# Editing a minibinder against ferrous iron transport protein A

The target is ferrous iron transport protein A from Myxococcia.

Target sequence: MPSASDSSAPTVALDSLRAGERAVIATVEAEGALAQRLADLGFLPGTPISLLRRAPLGDPISFWLRGCELCLRGREARTVRVLRS

Starting minibinder sequence: GPEELKRRAKEIARRVLEHLREAFGGPATVEFYKIDREESSDGEWKYVYAYFRVDKDDDTYYIELAVRIRRDGDRLRTMMRISLADDPEDLEQ

Co-folded model of the target and the binder:
Amino acid sequence: MPSASDSSAPTVALDSLRAGERAVIATVEAEGALAQRLADLGFLPGTPISLLRRAPLGDPISFWLRGCELCLRGREARTVRVLRS
Amino acid sequence: GPEELKRRAKEIARRVLEHLREAFGGPATVEFYKIDREESSDGEWKYVYAYFRVDKDDDTYYIELAVRIRRDGDRLRTMMRISLADDPEDLEQ
């Protein structure tokens, strides 16, 4: 039932934010070790995050998370679901 | 001078290592792995890439710290970012 899963607040992929946009991490959908590594860096449900900037070619992408600038490749960032603030 | 910039970049890497150890909250071992460096063509600012090795249960991975030190008037400005990295000895995608 696809519509039932969307009845909660809508989430978007982290790599779809615009520069300066703020959000809160909802889930990490990464496969394998990447999910654990993202959790180690503080990508956890409820954590505030904002997109700072993109490299000129759109990848990699810099974020502000837990007082640090963190850089992810687009393929890594798209595995993170967020709720826009 | 150049030696002061190198020393400052190493100090920044050490402080970031302590921050990473606190951020992981215990079970992971985070340690300094290596420094890789570039210099600007005019020598006024430097890029330093420091790598920290994380060992945790069934996984070993690296965190790259990119430090850019540049002159801004009479001050030195530091810009830092942290990212996941492959083993720096195997820097192919």
């Amino acid at each position: 039932m696809p519509s039932a899963s969307d009845s909660s607040a809508p989430t978007v992929a982290l790599d779809s934010l615009r520069a300066g946009e703020r959000a809160v991490i909802a889930t990490v959908e990464a496969e394998g070790a990447l999910a654990q590594r993202l959790a180690d860096l503080g990508f956890l449900p409820g954590t505030p995050i904002s997109l700072l900037r993109r490299a000129p070619l759109g990848d990699p992408i810099s974020f502000w998370l837990r007082g640090c600038e963190l850089c992810l490749r687009g393929r890594e960032a798209r595995t993170v679901r967020v709720l826009r603030s | 001078g150049p030696e002061e910039l190198k020393r400052r970049a190493k100090e920044i890497a050490r402080r970031v290592l302590e921050h990473l150890r606190e951020a992981f909250g215990g079970p992971a071992t985070v340690e300094f792995y290596k420094i890789d460096r570039e210099e600007s063509s005019d020598g006024e600012w430097k890029y330093v890439y420091a790598y920290f090795r994380v060992d945790k249960d069934d996984d070993t991975y690296y965190i790259e710290l990119a430090v850019r030190i540049r002159r801004d008037g009479d001050r030195l400005r530091t810009m830092m970012r942290i990212s996941l990295a492959d083993d720096p000895e195997d820097l192919e995608q």

All structures and binding outcomes described here are computed predictions, and none comes from an experiment.

## 1. F24->Y, K56->Q and L84->F

Binder F24, in helix 1, rests against target D40, and K56, in strand 2, forms a salt bridge with the same aspartate. Binder L84, in strand 4, contacts target R37 and L41. Editing all three gives a predicted loss, and the starting design remains the running best. The binder docks differently, with Y24 against target P45, G46 and T47, F84 against target A26, P45 and G46, and Q56 unpartnered. Removing the salt bridge may contribute to the move.

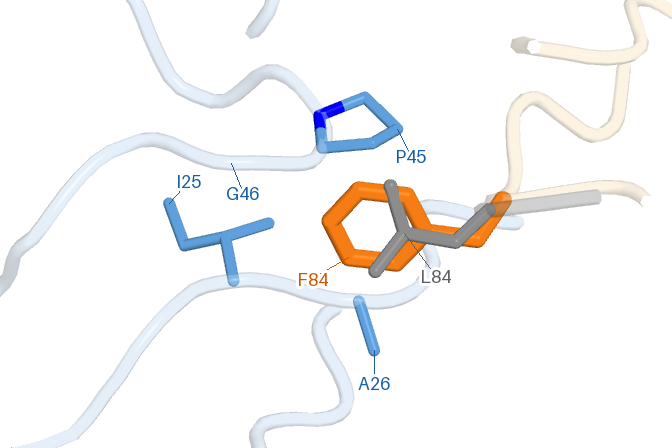
L84->F near target I25, A26, P45 and G46, with the old binder overlaid on the new pose (old side chain gray, new one orange, target residues blue). These views use one predicted model apiece and draw its polar contacts as dashes; the text goes by what most predictions agree on, which may be fewer bonds.

## 2. K56->L and D59->Y

Binder K56 pairs with target D40, and binder D59, in strand 3, pairs with target R37. With both replaced, the variant is expected to be a much weaker binder. No reliable docking emerges, probably because the uncharged replacements cannot form the salt bridges that orient the binder on this target helix.

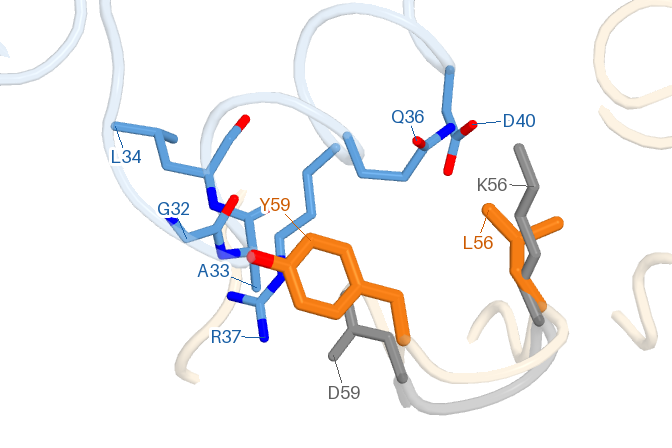
K56->L and D59->Y overlaid on the earlier pose, near target A33, Q36, R37 and D40.

## 3. Y61->W

Binder Y61, in strand 3, lies against target R37 and D40 and hydrogen-bonds to D40. Tryptophan leaves predicted affinity about the same and is not adopted. The larger ring touches target R37 and L41, while binder S83 loses contact with target C71 and binder L84 with target R37. The new packing may roughly offset what is lost.

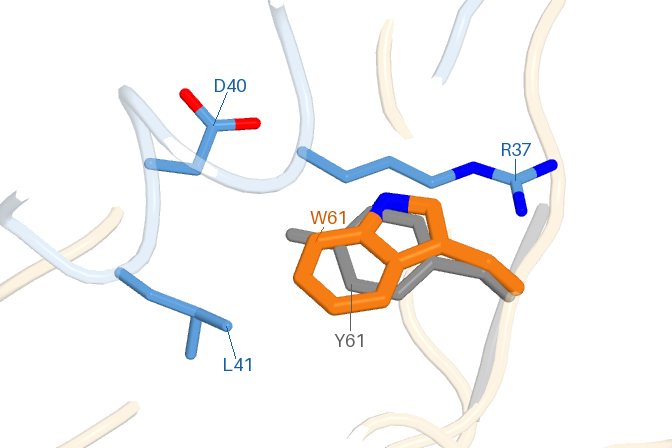
Y61->W beside target R37, D40 and L41.

## 4. Y49->E, Y61->W and I82->V

Binder Y49, in strand 2, has no lasting target contact, whereas Y61 meets target R37 and D40. Binder I82, in strand 4, packs against target C68 and L70 and makes backbone hydrogen bonds with target E69 and C71. The result is a large predicted loss, with no dependable binding mode. Since Y61->W alone is neutral, the cause likely involves the new charge at 49, the shorter side chain at 82, or the combination of edits.

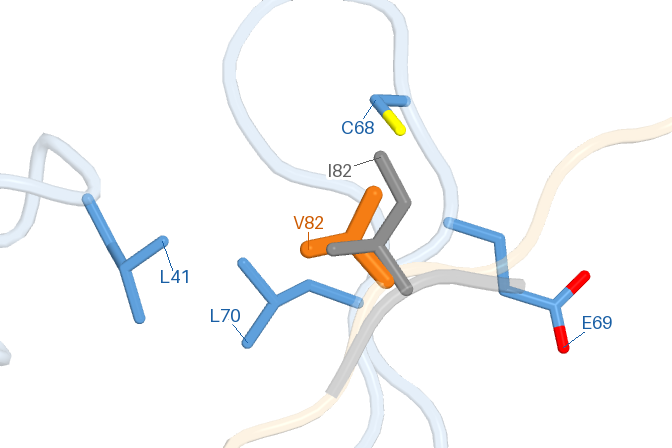
I82->V with target L41, C68, E69 and L70.

## 5. Y61->W and S83->E

The tryptophan edit beside target R37 and D40 now accompanies an edit to binder S83, which touches target C71 from strand 4. The pair is predicted to destabilize the complex severely. The binder cannot be placed with confidence. Comparison with variant 3 implicates the glutamate, alone or together with tryptophan, perhaps because a longer, charged side chain fits poorly beside the paired strands.

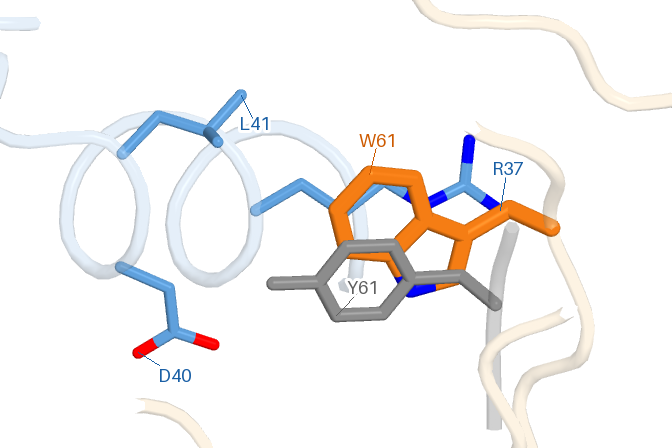
Y61->W with target R37, D40 and L41.

## 6. K56->R

Binder K56 engages the target only through its salt bridge with D40. Arginine is expected to enhance affinity, and this variant becomes the running best. R56 keeps the salt bridge and also packs against target Q36. Its long side chain and flat guanidinium group probably cover more of the helix while supplying the same charge.

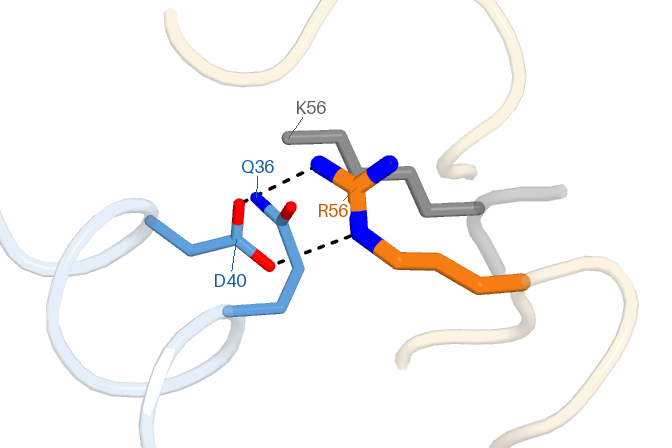
K56->R beside target Q36 and D40.

## 7. R56->Y

Tyrosine replaces binder R56, the partner of target Q36 and D40. A large predicted loss follows. No well-defined complex is obtained, which suggests that a bulky polar ring cannot stand in for a positive charge opposite the aspartate.

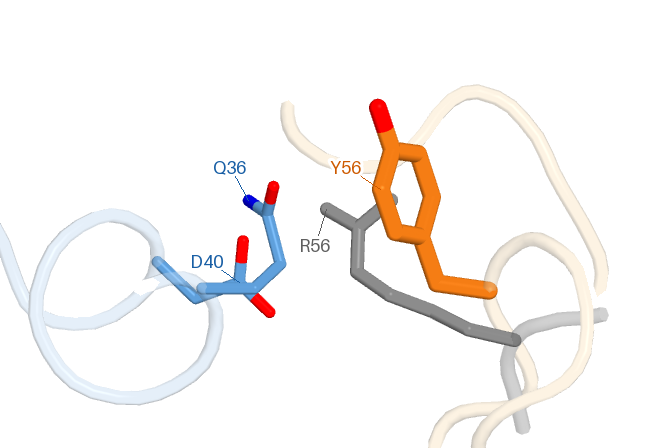
R56->Y overlaid on the earlier pose, near target Q36 and D40.

## 8. M79->H and M80->L

In binder strand 4, M79 makes no persistent target contact and M80 only grazes target E69. The variant is expected to be a stronger binder, so both edits join R56 in the running best. H79 hydrogen-bonds to target E69, while L80 still just brushes it. The new bond between histidine and the acidic residue is a plausible reason, although neither edit is tested alone.

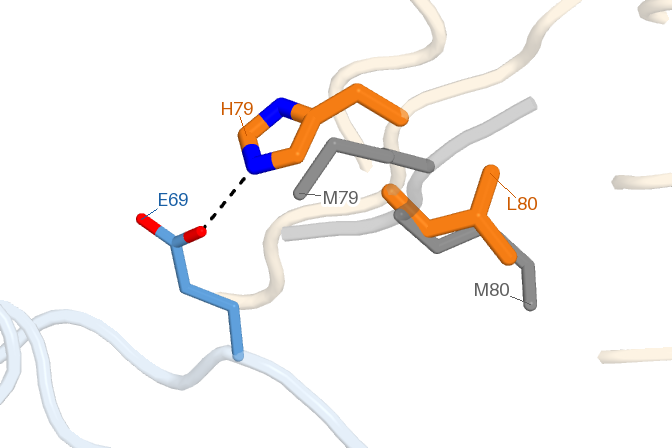
M79->H and M80->L near target E69.

## 9. F24->Y and R81->Y

Binder F24 contacts target D40, and binder R81, in strand 4, lies across target E69 and C71. These edits are expected to reduce affinity sharply. Y24 keeps its packing and adds a hydrogen bond to the backbone of target D40, but Y81 touches only target E69. A salt bridge between binder D86 and target R73 also disappears. Poorer packing and the removal of a positive charge near E69 may outweigh the added bond.

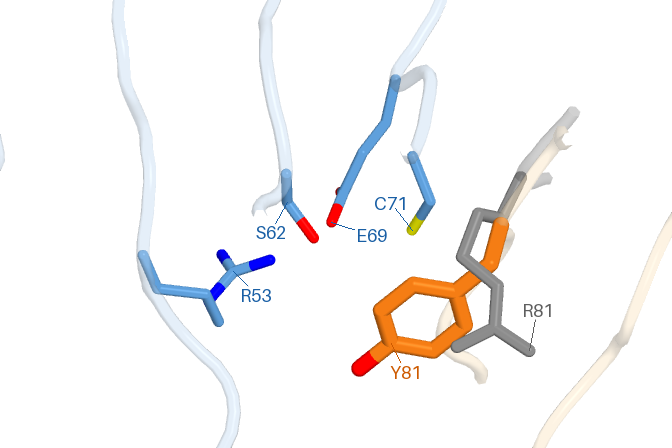
R81->Y among target R53, S62, E69 and C71.

## 10. R37->E, K46->V and L84->M

The binder's own R37, in strand 1, and K46, in strand 2, have no regular partner on the target. Binder L84 sits against target R37 and L41. Together the edits yield a predicted gain, and all three are carried forward.

M84 keeps the leucine's partners, and binder E37 and V46 stay out of steady contact. Binder L80 gains a backbone hydrogen bond with target E69, and binder D86 gains a salt bridge with target R37. Meanwhile binder Y61, I63 and S83 lose their packing against target D40, L41 and C71, respectively. Flexible methionine may let the interface settle differently, or the reduced positive charge may suit the arginine-rich target, but these effects cannot be separated.

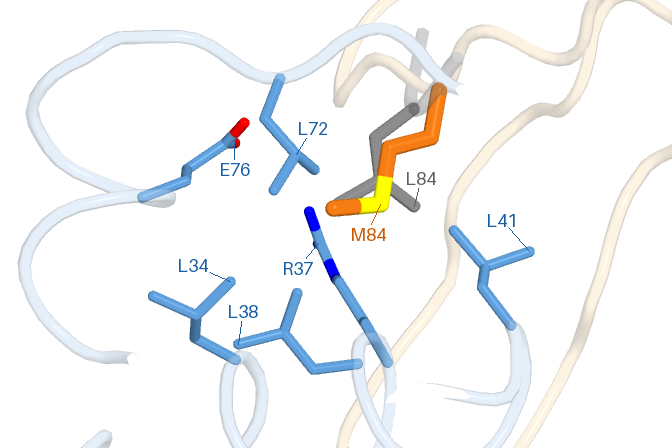
L84->M among target L34, R37, L38, L41, L72 and E76.

## 11. R56->F and Y61->D

Binder R56 contacts target Q36 and D40, while Y61 packs against target R37 and hydrogen-bonds to D40. Replacing both is predicted to destabilize the complex greatly. No credible docking is found. A likely reason is that target D40 loses its positive partner and would face another carboxylate instead of an aromatic ring.

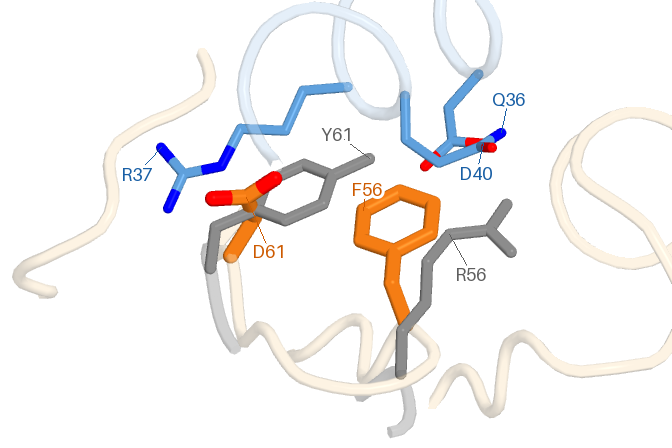
R56->F and Y61->D overlaid on the earlier pose, near target Q36, R37 and D40.

## 12. V30->I

Binder V30, in strand 1, has no sustained contact with the target. Predicted binding is essentially unchanged with isoleucine, and the running best keeps valine. I30 does not engage the target either, so the extra carbon presumably matters little to the interface.

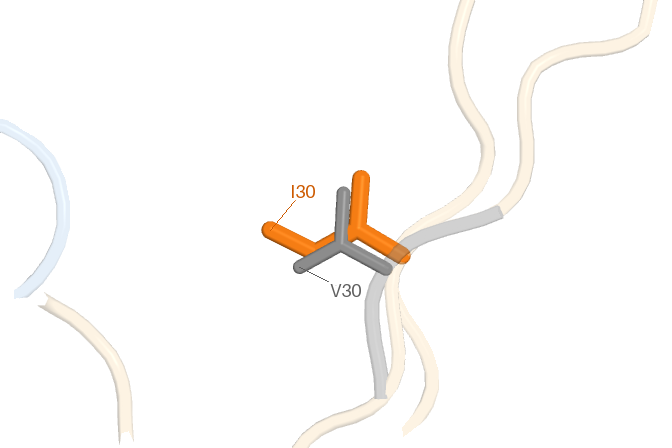
V30->I, with no target residue near enough to be drawn.

## 13. E31->V, Y61->W and I82->V

Binder E31, in strand 1, lacks a stable target contact. Binder Y61 meets target R37 and D40, and I82 lies along the target strand from C68 to C71. This variant is expected to be a weaker binder.

V31 remains unengaged, W61 touches target R37 and L41, and V82 keeps the isoleucine's partners. Binder I63 and M84 gain packing against target L41 and E76, respectively, but L80 loses its backbone bond to target E69. The smaller valine may support the strand pairing less well, although the other edits could also be responsible.

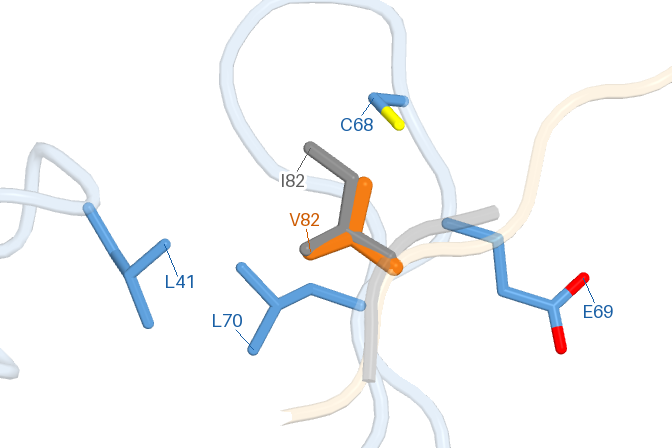
I82->V beside target L41, C68, E69 and L70.

## 14. R56->A

Alanine removes most of the binder side chain that reaches target Q36 and D40. The predicted loss is large. A56 has no lasting target contact, and binder Y61 also loses its hydrogen bond to target D40. Arginine therefore appears both to hold the aspartate and to help organize the contacts around it.

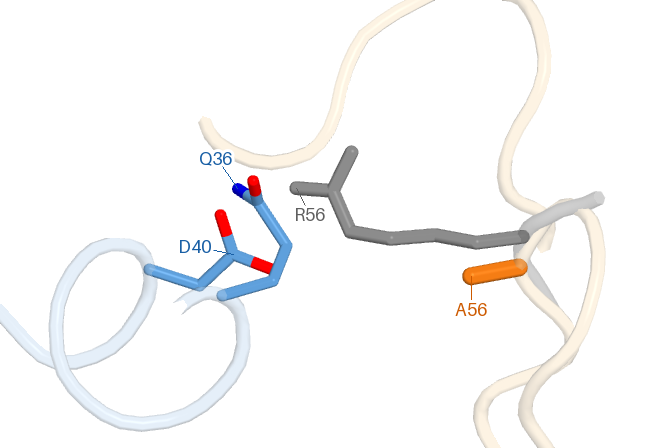
R56->A near target Q36 and D40.

## 15. R56->D

This edit reverses the charge of binder R56, which packs against target Q36 and pairs with D40. It is expected to reduce affinity greatly. D56 places a negative charge close to target D40, so repulsion probably compounds the loss of the salt bridge.

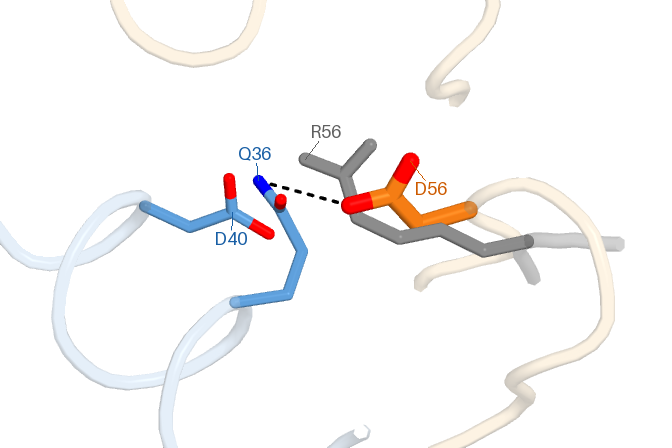
R56->D with target Q36 and D40.

## 16. Y61->F

Binder Y61 rests against target R37 and hydrogen-bonds to target D40. Removing its hydroxyl makes little difference to predicted affinity, and tyrosine stays in the running best. F61 retains the packing on target R37 without the hydrogen bond. Together with variant 3, this suggests that the aromatic ring matters more than the hydroxyl.

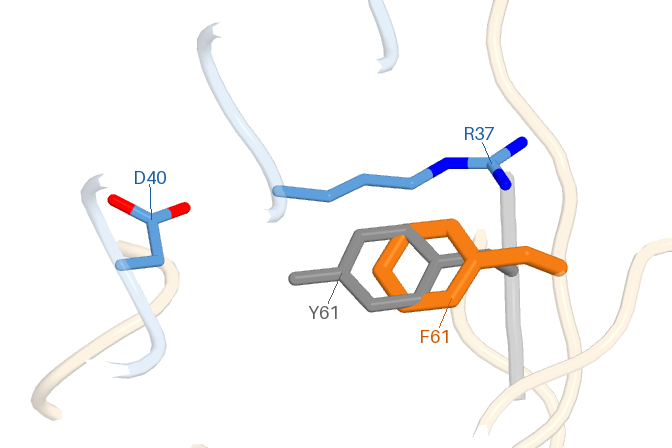
Y61->F beside target R37 and D40.

## 17. H19->R and F32->Q

Neither binder H19, in helix 1, nor F32, in strand 1, touches the target consistently. The variant is expected to bind about as well as the running best and is not carried forward. R19 and Q32 form no steady target contacts either, which probably explains why such different side chains are tolerated.

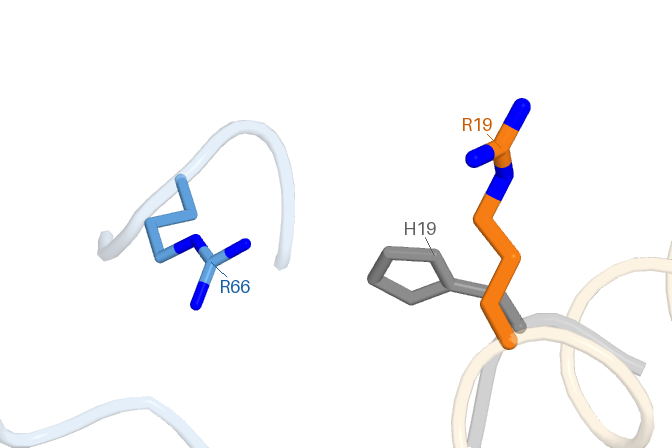
H19->R with target R66.

## 18. F24->Y, Y61->E and L80->M

Binder F24 contacts target D40, and Y61 contacts target R37 and D40. Binder L80 packs against target C68 and shares a backbone hydrogen bond with E69. The combination brings a large predicted loss. The binder adopts another pose, in which Y24 and E61 are disengaged and M80 meets target V28 and P45, bonding to the backbone of V28. Exchanging the ring at 61 for an acid near target D40 may disfavor the original site, as is also suspected in variant 11.

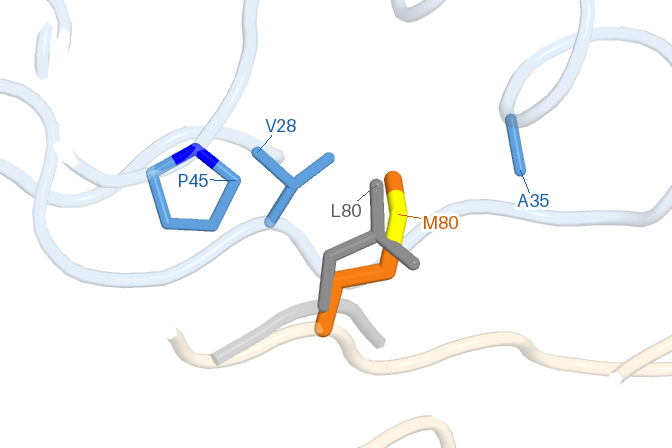
L80->M near target V28, A35 and P45, with the old binder overlaid on the new pose.

## 19. F24->Y and D86->N

Binder F24 lies against target D40, and binder D86, in a loop, forms a salt bridge with target R37. Editing both is predicted to destabilize the complex. Y24 still packs against D40, while N86 makes a hydrogen bond to target R37. Trading a charge pair for a neutral partner is a plausible cause, though a cost from the tyrosine cannot be excluded.

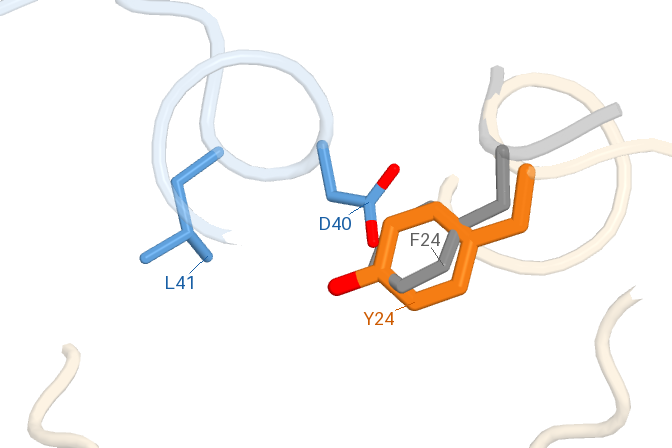
F24->Y beside target D40 and L41.

## The overall best design

Variant 10 is the overall best and is expected to be a much stronger binder than the starting design. It carries the binder edits R37->E, K46->V, K56->R, M79->H, M80->L and L84->M.

Final sequence: GPEELKRRAKEIARRVLEHLREAFGGPATVEFYKIDEEESSDGEWVYVYAYFRVDRDDDTYYIELAVRIRRDGDRLRTHLRISMADDPEDLEQ

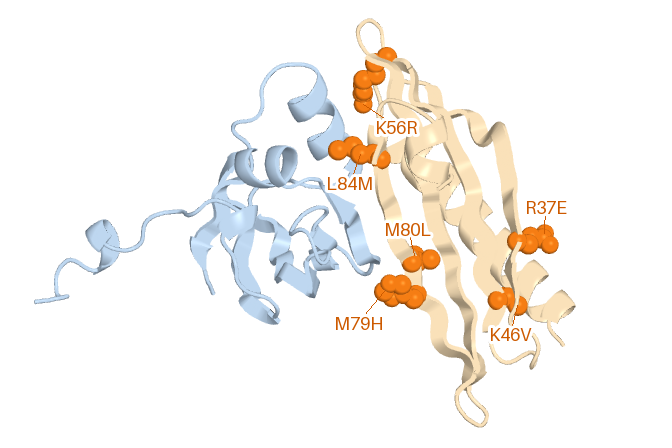
The whole final complex, with the target in pale blue, the binder in pale orange and the side chains that differ from the start as orange spheres.

## What this target wants from a binder

The predictions favor a binder that complements the charges of the target helix bearing R37 and D40 while pairing with the target strand from C68 to C71. The clearest preference is a positive side chain at binder position 56, opposite target D40, with arginine ahead of lysine. Aspartates at binder positions 59 and 86 pair with target R37, although neither is edited alone. Binder position 61 suits an aromatic ring against that same arginine, with tyrosine, phenylalanine and tryptophan about equivalent as single choices.

Along binder strand 4, the favored design uses L80 and I82 for backbone pairing and hydrophobic packing, H79 and R81 beside target E69, and M84 against target R37 and L41. Support for these side chains comes from combined edits, so their individual contributions remain uncertain.

The predictions argue against removing or reversing the charge at binder position 56 and, less directly, against acids at 61 or 83. F24->Y, R81->Y and I82->V appear only in variants with predicted losses, always alongside other edits, so phenylalanine, arginine and isoleucine are the safer choices at those positions.